The target was a DUF7698 domain-containing protein from Eubacteriales, possibly one domain of a longer chain.

Target sequence: MKNHFEALYQRHTELKARFQTAKAANDTEAMEQVRAERKALDESIEAEGSAFARIYDLYESAKDRGNEHIDICECYDYRDEGSLITCLRELGIEAFTFSSRWSSAVESAWTFTKLGCTLMGMVEINSQTTNWDGDGYEKCHAYLFKIQ

Its site was largely helical and highly charged, with basic K16, K23, R35 and R38 and acidic D42, E46, D57 and E60, joined by loop residues including D77, R79 and W102. Design began from a helical minibinder of 94 residues.

Starting sequence: SREERVERFARRIASLFEEEGYSPREIYRHFPEEDYEELSVPYLRSARDEGDEAAERLLEEAEEVRDRGGEARRRFVISFIEAAVDLEERRRAR

Modelled complex:
């Protein structure tokens, strides 16, 4: 499963680069071709299933930010933790981080333990917030969970 | 104002599509869920009031989706992004 996600990420990276090359050349036909290919790739991801597509979004974010593990942000759907954990197990994902600034984050973290995840401790990760210089990401704290 | 925030939000969505070539799925990742929760329905209401049929259909879907899981909400938001890109493109052409 890691190789599948990595291939998708590589493909998206190539498409982003092709778009910028086409834009720099004012090649609108090439730009539209890249848009069509990005759309088709995304449709294939969605066709794998919504849970698969959600996990890929998190994988892509982790790769973009240089995080070792996918980070599960509570805001995307804390009411559906069971489905999420089931999907992660099926994909063979063994660990994730959980960051949140909302009061319900404590309840979600407890829910993960009740679903069979082990809290390994608190780690520092790169958040989705860019730093002041715009060349990196602000750090935040997240719980590290192992799925067993 | 709320109206100004909604217009800025839609303009940023359209810009990511036009200037960076991002797909709606990729655009979805660029904003926190709070933005979609606060601003998507007001945008769609404004568009419906201008006669946009896609906005009307999405407004009906929004009520249905509110109580469903995050998979349904994600799909709804991606559909909202598609509609916003289309409408902002038409508005720009005027």

All structures and outcomes described here came from prediction, not measurement, and real binding may differ. Each mutant was compared with its parent, the best design up to that point.

The first mutant combined E26N, E34D and R75E. Binder E26, in helix 2, had formed a salt bridge with target R38, E34 in helix 3 had grazed target W102, and R75 in helix 5 had hydrogen-bonded to target S50. Predicted binding was much weaker. N26 hydrogen-bonded to target R38 and E60, and D34 paired with target R101, but E75 found no stable partner. Helix 1 also lost polar contacts, so the cost may have been spread across the interface.

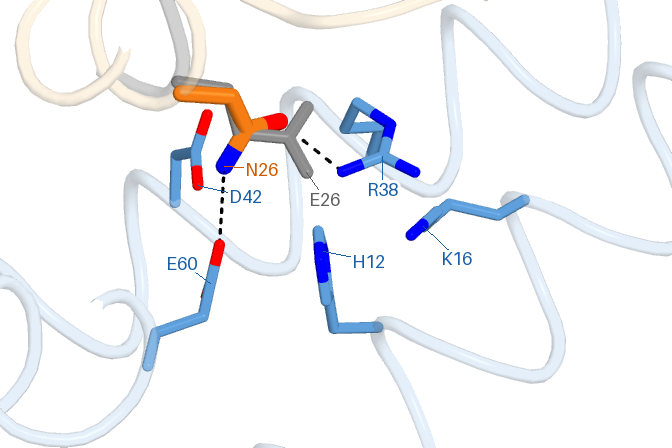
E26N near target H12, R38 and E60, with the old side chain gray, the new one orange and target residues blue. Only one of the repeated predictions is pictured each time, with dashes for its possible hydrogen bonds; only those that persist from model to model count as bonds in the text.

S23K and E26W replaced the loop serine that hydrogen-bonded to target D42 and the glutamate paired with target R38. The predicted effect was strongly negative. No reliable pose emerged, and one possible reason is that the larger side chains crowded this polar patch.

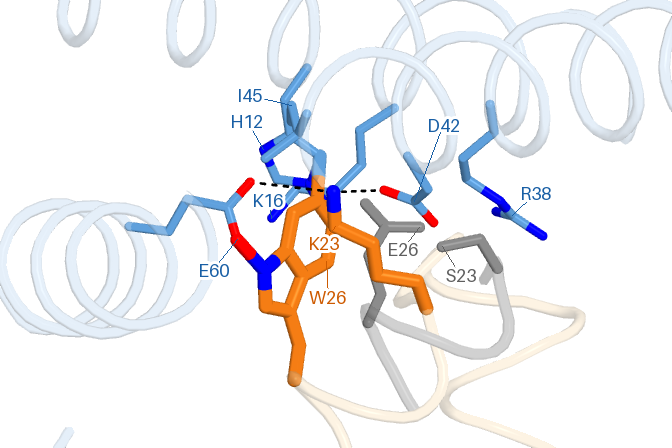
E26W and S23K with target R38, D42 and E60.

G21E, Y22W and S23D altered the loop after helix 1, where the G21 backbone had bonded to target R38, Y22 had brushed that arginine and S23 had engaged target D42. The combination was predicted to be very damaging. The binder could not be placed confidently. An aspartate may have repelled target D42, and losing glycine may have strained the turn.

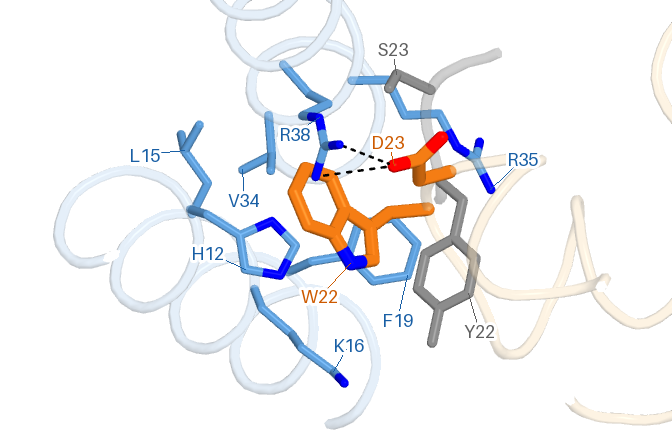
Y22W and S23D with target F19, R35 and R38.

In the next mutant, E33R changed a helix 3 residue with no lasting contact, and E71N a helix 5 residue that lay against target S50 and R54 and bonded to the target A51 backbone. Predicted binding was improved, and this became the parent. N71 stayed against target S50 and hydrogen-bonded to target R54, whereas R33 approached the like-charged target R79. The neutral amide seemed the likelier contributor, although neither replacement was tested alone.

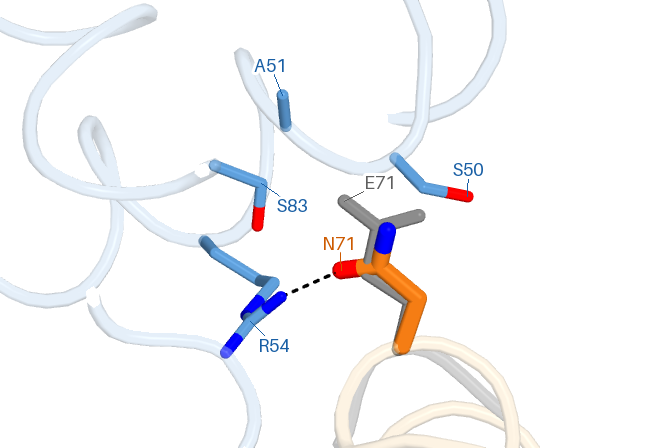
E71N with target S50, A51 and R54.

F17A, G21L and R33E followed. Binder F17, in helix 1, had rested on target R35 and bonded to it through the backbone, G21 had lightly touched target F19 and R35, and R33 had sat near target R79. These replacements were predicted to destabilize the complex severely. No dependable pose remained, perhaps because alanine removed a broad packing surface while leucine added bulk to the turn.

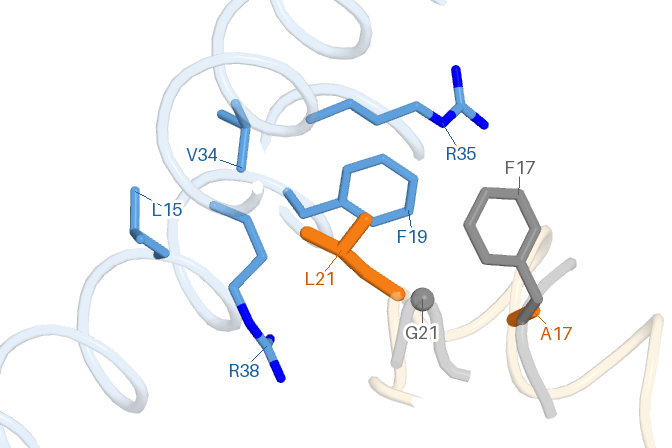
G21L and F17A with target F19, R35 and R38.

Another mutant carried E19R, E20R and P32I. In helix 1, E19 had made a salt bridge and a backbone bond with target K23, and E20 had skimmed target F19 and Q20; loop residue P32 had no regular partner. Predicted binding was greatly reduced. Both arginines made backbone bonds to target Q20 and I32 made only glancing contact, while backbone bonds to target R35 disappeared. Positive charge probably suited this basic region poorly.

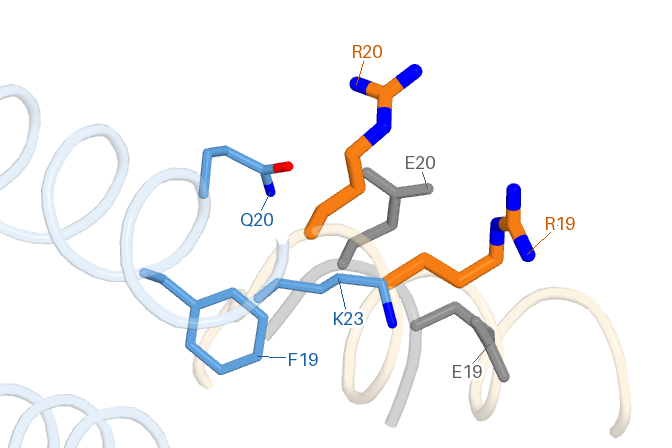
E19R and E20R with target F19, Q20 and K23.

E19R was also combined with S23V and R75Q, replacing the partners of target K23 and D42 and an arginine that now only brushed target E46. The predicted effect was again strongly negative. The pose was uncertain, but valine lacks the hydroxyl that had engaged target D42, and the charge reversal may have added to the cost.

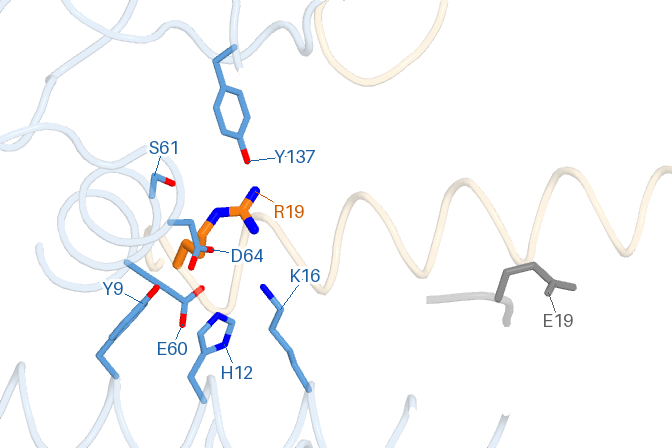
E19R, laid onto the parent's pose, with target H12, K16 and E60.

E19N and E26Q exchanged glutamates for amides. Binder E19 had paired with target K23, and E26 had engaged target H12 and R38 while lying near the like-charged target E60. Predicted binding was essentially unchanged, and the parent was kept. N19 rested on target K23, and Q26 hydrogen-bonded to target H12, R38 and E60. These contacts and relief of repulsion may have offset the lost salt bridges.

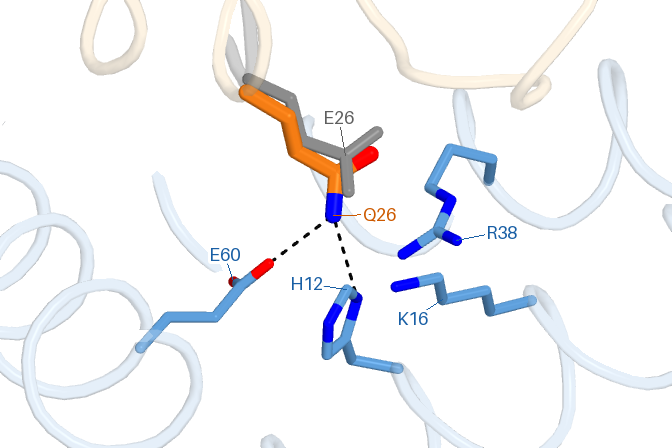
E26Q with target H12, R38 and E60.

E18K reversed a helix 1 charge that had paired with target R35, and R68P removed a loop arginine at the fringe of target R79. The pair was predicted to be tolerated, without displacing the parent. K18 retained the backbone bond to target R35 and formed a salt bridge with target E32, which plausibly compensated for the neighbouring like charge. P68 made no lasting contact.

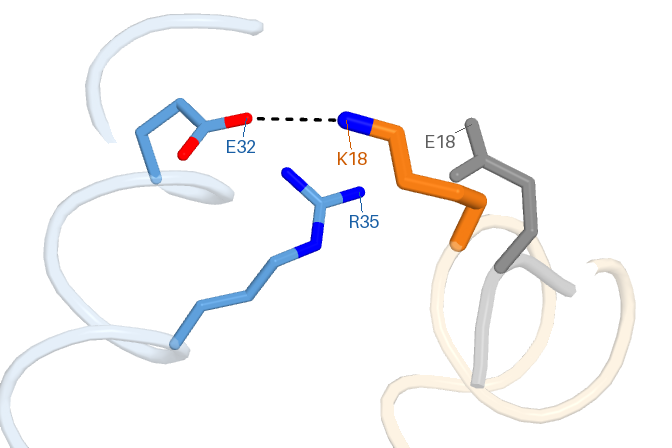
E18K with target E32 and R35.

R2E and D67H changed binder residues without stable contacts, while N71E replaced the asparagine engaging target S50 and R54. Predicted binding was weaker. E2 stayed free, H67 grazed target R79, and E71 lay against target S50 without bonding to target R54. This fitted a preference for asparagine at position 71, though the other replacements prevented a firm attribution.

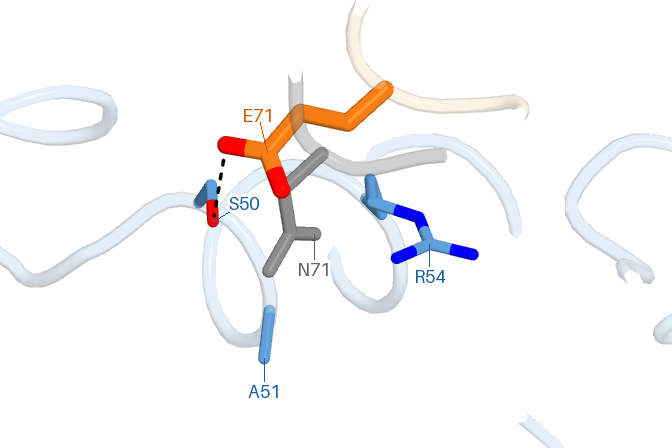
N71E with target S50, A51 and R54.

E20Q, S23K and E34D affected a marginal contact with target F19 and Q20, the hydrogen bond to target D42 and packing against target W102, respectively. Together they were predicted to be highly damaging. No trustworthy pose was found, as with every earlier replacement of binder S23, suggesting that its small hydroxyl side chain was hard to substitute.

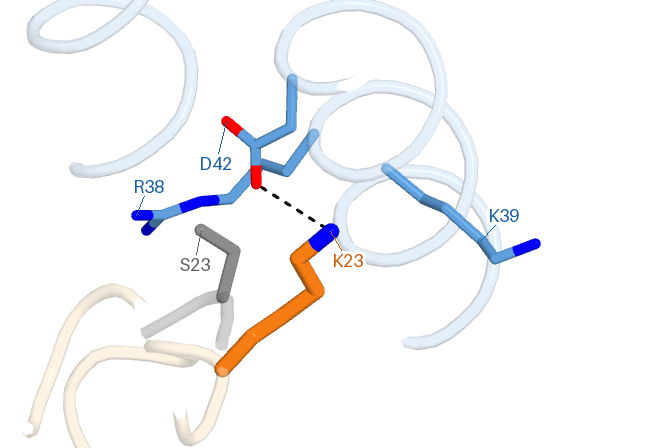
S23K with target R38, K39 and D42.

F17D, E34Q and R73K replaced the ring resting on target R35, the glutamate against target W102 and the helix 5 arginine paired with target D77. Predicted binding was reduced. K73 preserved the salt bridge, but D17 kept only the backbone bond and Q34 lost its contact, making lost packing the likelier cause.

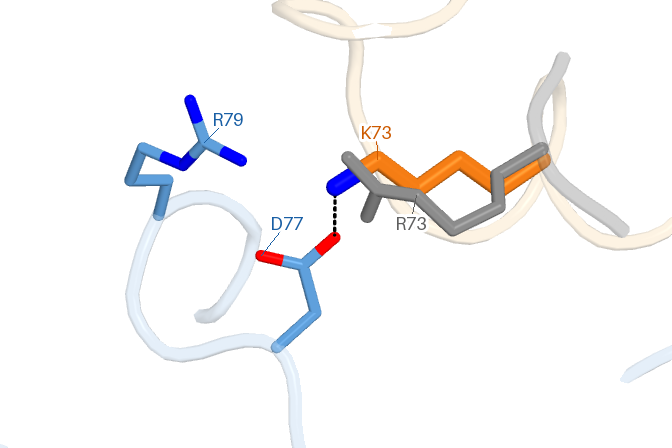
R73K with target D77 and R79.

R29K came with Y36L and R68A. Binder R29, in helix 2, had engaged target E60, S61 and D64; Y36 in helix 3 had no steady partner, and R68 had grazed target R79. The predicted effect was neutral, so the parent remained. K29 still bonded to target E60 and S61 and lay against target D57, while L36 and A68 stayed free. Either basic side chain apparently suited this acidic patch.

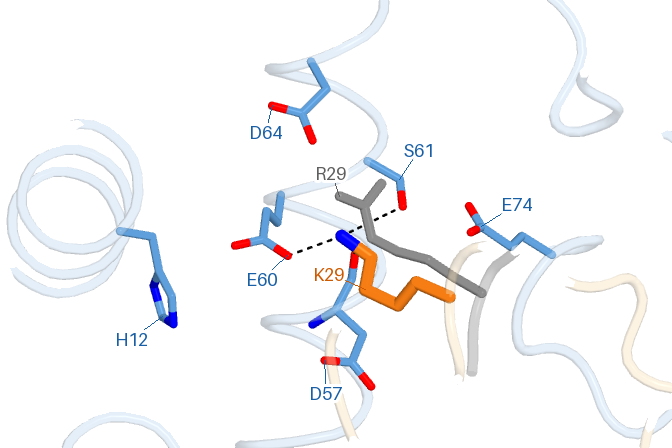
R29K with target D57, E60, S61 and D64.

Y22D was then combined with E26Q and Y36L. Binder Y22 had only brushed target K16, E26 had engaged target H12 and R38, and Y36 had been free. The combination was predicted to be advantageous and became the new parent. D22 formed a salt bridge with target K16, Q26 hydrogen-bonded to target H12 and R38, and L36 remained free. Because E26Q and Y36L had each appeared in neutral mutants, the new charge pair was the most plausible, though unproven, source of the gain.

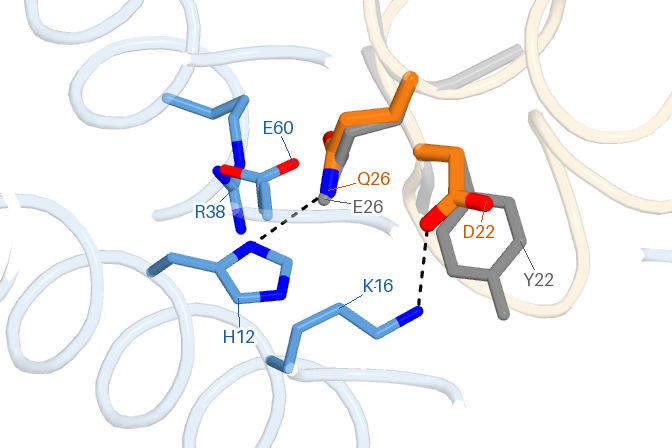
E26Q and Y22D with target H12, K16 and R38.

R2Q, E19N and R75Q replaced the glutamate paired with target K23 and arginines that now had no stable contacts. Predicted binding was about the same, and the parent was retained. Q2 stayed free, N19 made a backbone bond to target Q20, and Q75 hydrogen-bonded to target E46. The salt bridge to target K23 again appeared dispensable.

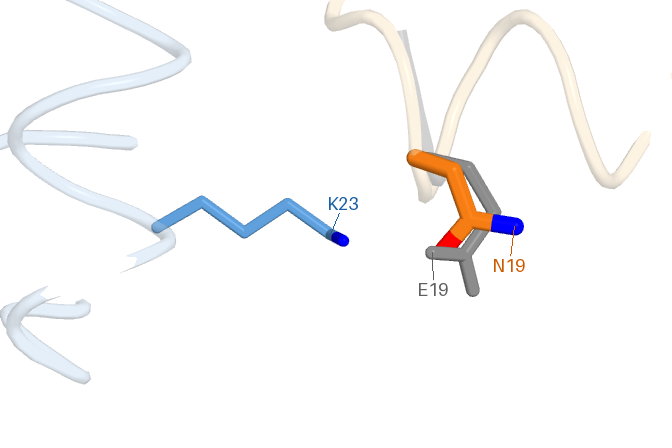
E19N with target K23.

F17M, G69S and R73V changed the ring on target R35, a loop glycine near target D77, R79 and D80, and the arginine paired with target D77. They were predicted to destabilize the complex. M17 kept the backbone bond without the packing, S69 only grazed target D80, and V73 lost the salt bridge. Either loss could have been responsible.

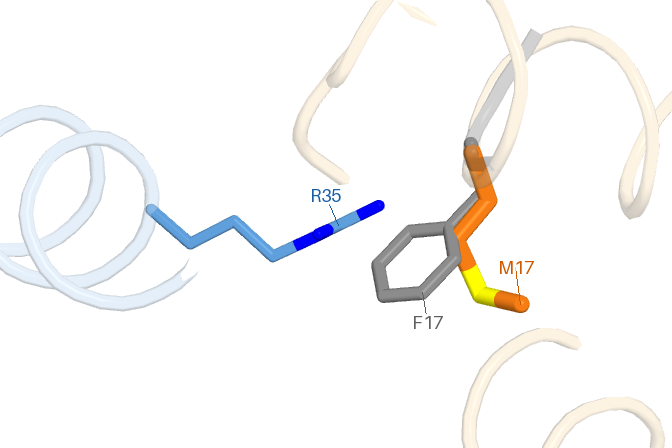
F17M with target R35.

The best design overall therefore carried Y22D, E26Q, E33R, Y36L and E71N. Its interface was confidently modelled, and its predicted binding was stronger than that of the starting design.

Final sequence: SREERVERFARRIASLFEEEGDSPRQIYRHFPREDLEELSVPYLRSARDEGDEAAERLLEEAEEVRDRGGNARRRFVISFIEAAVDLEERRRAR

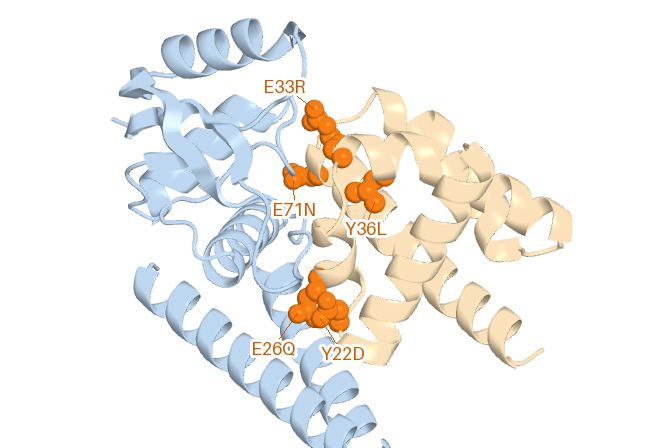
The final complex, with the target pale blue, the binder pale orange and side chains that differ from the start as orange spheres.

The predictions favored a binder that matched the target's charges patch by patch. On the basic side, this meant phenylalanine at binder position 17 against target R35, aspartate at 22 for target K16, and glutamine or glutamate at 26 for target H12 and R38. On the acidic side, binder S23 and R25 engaged target D42, R25 and R74 shared target D57, and R74 reached target E46, although R25 and R74 were never varied. A basic residue at 29 suited target E60, and another at 73 paired with target D77. Asparagine at 71 against target S50 and glutamate at 34 against target W102 completed the preferred set.

The predictions disfavored replacing binder F17, G21 or S23, placing arginine at 19 or tryptophan at 22 or 26, and giving up glutamate at 34. Since every mutant combined replacements, these preferences remained inferences, best supported at positions 17 and 23, where several different side chains all accompanied weaker predicted binding.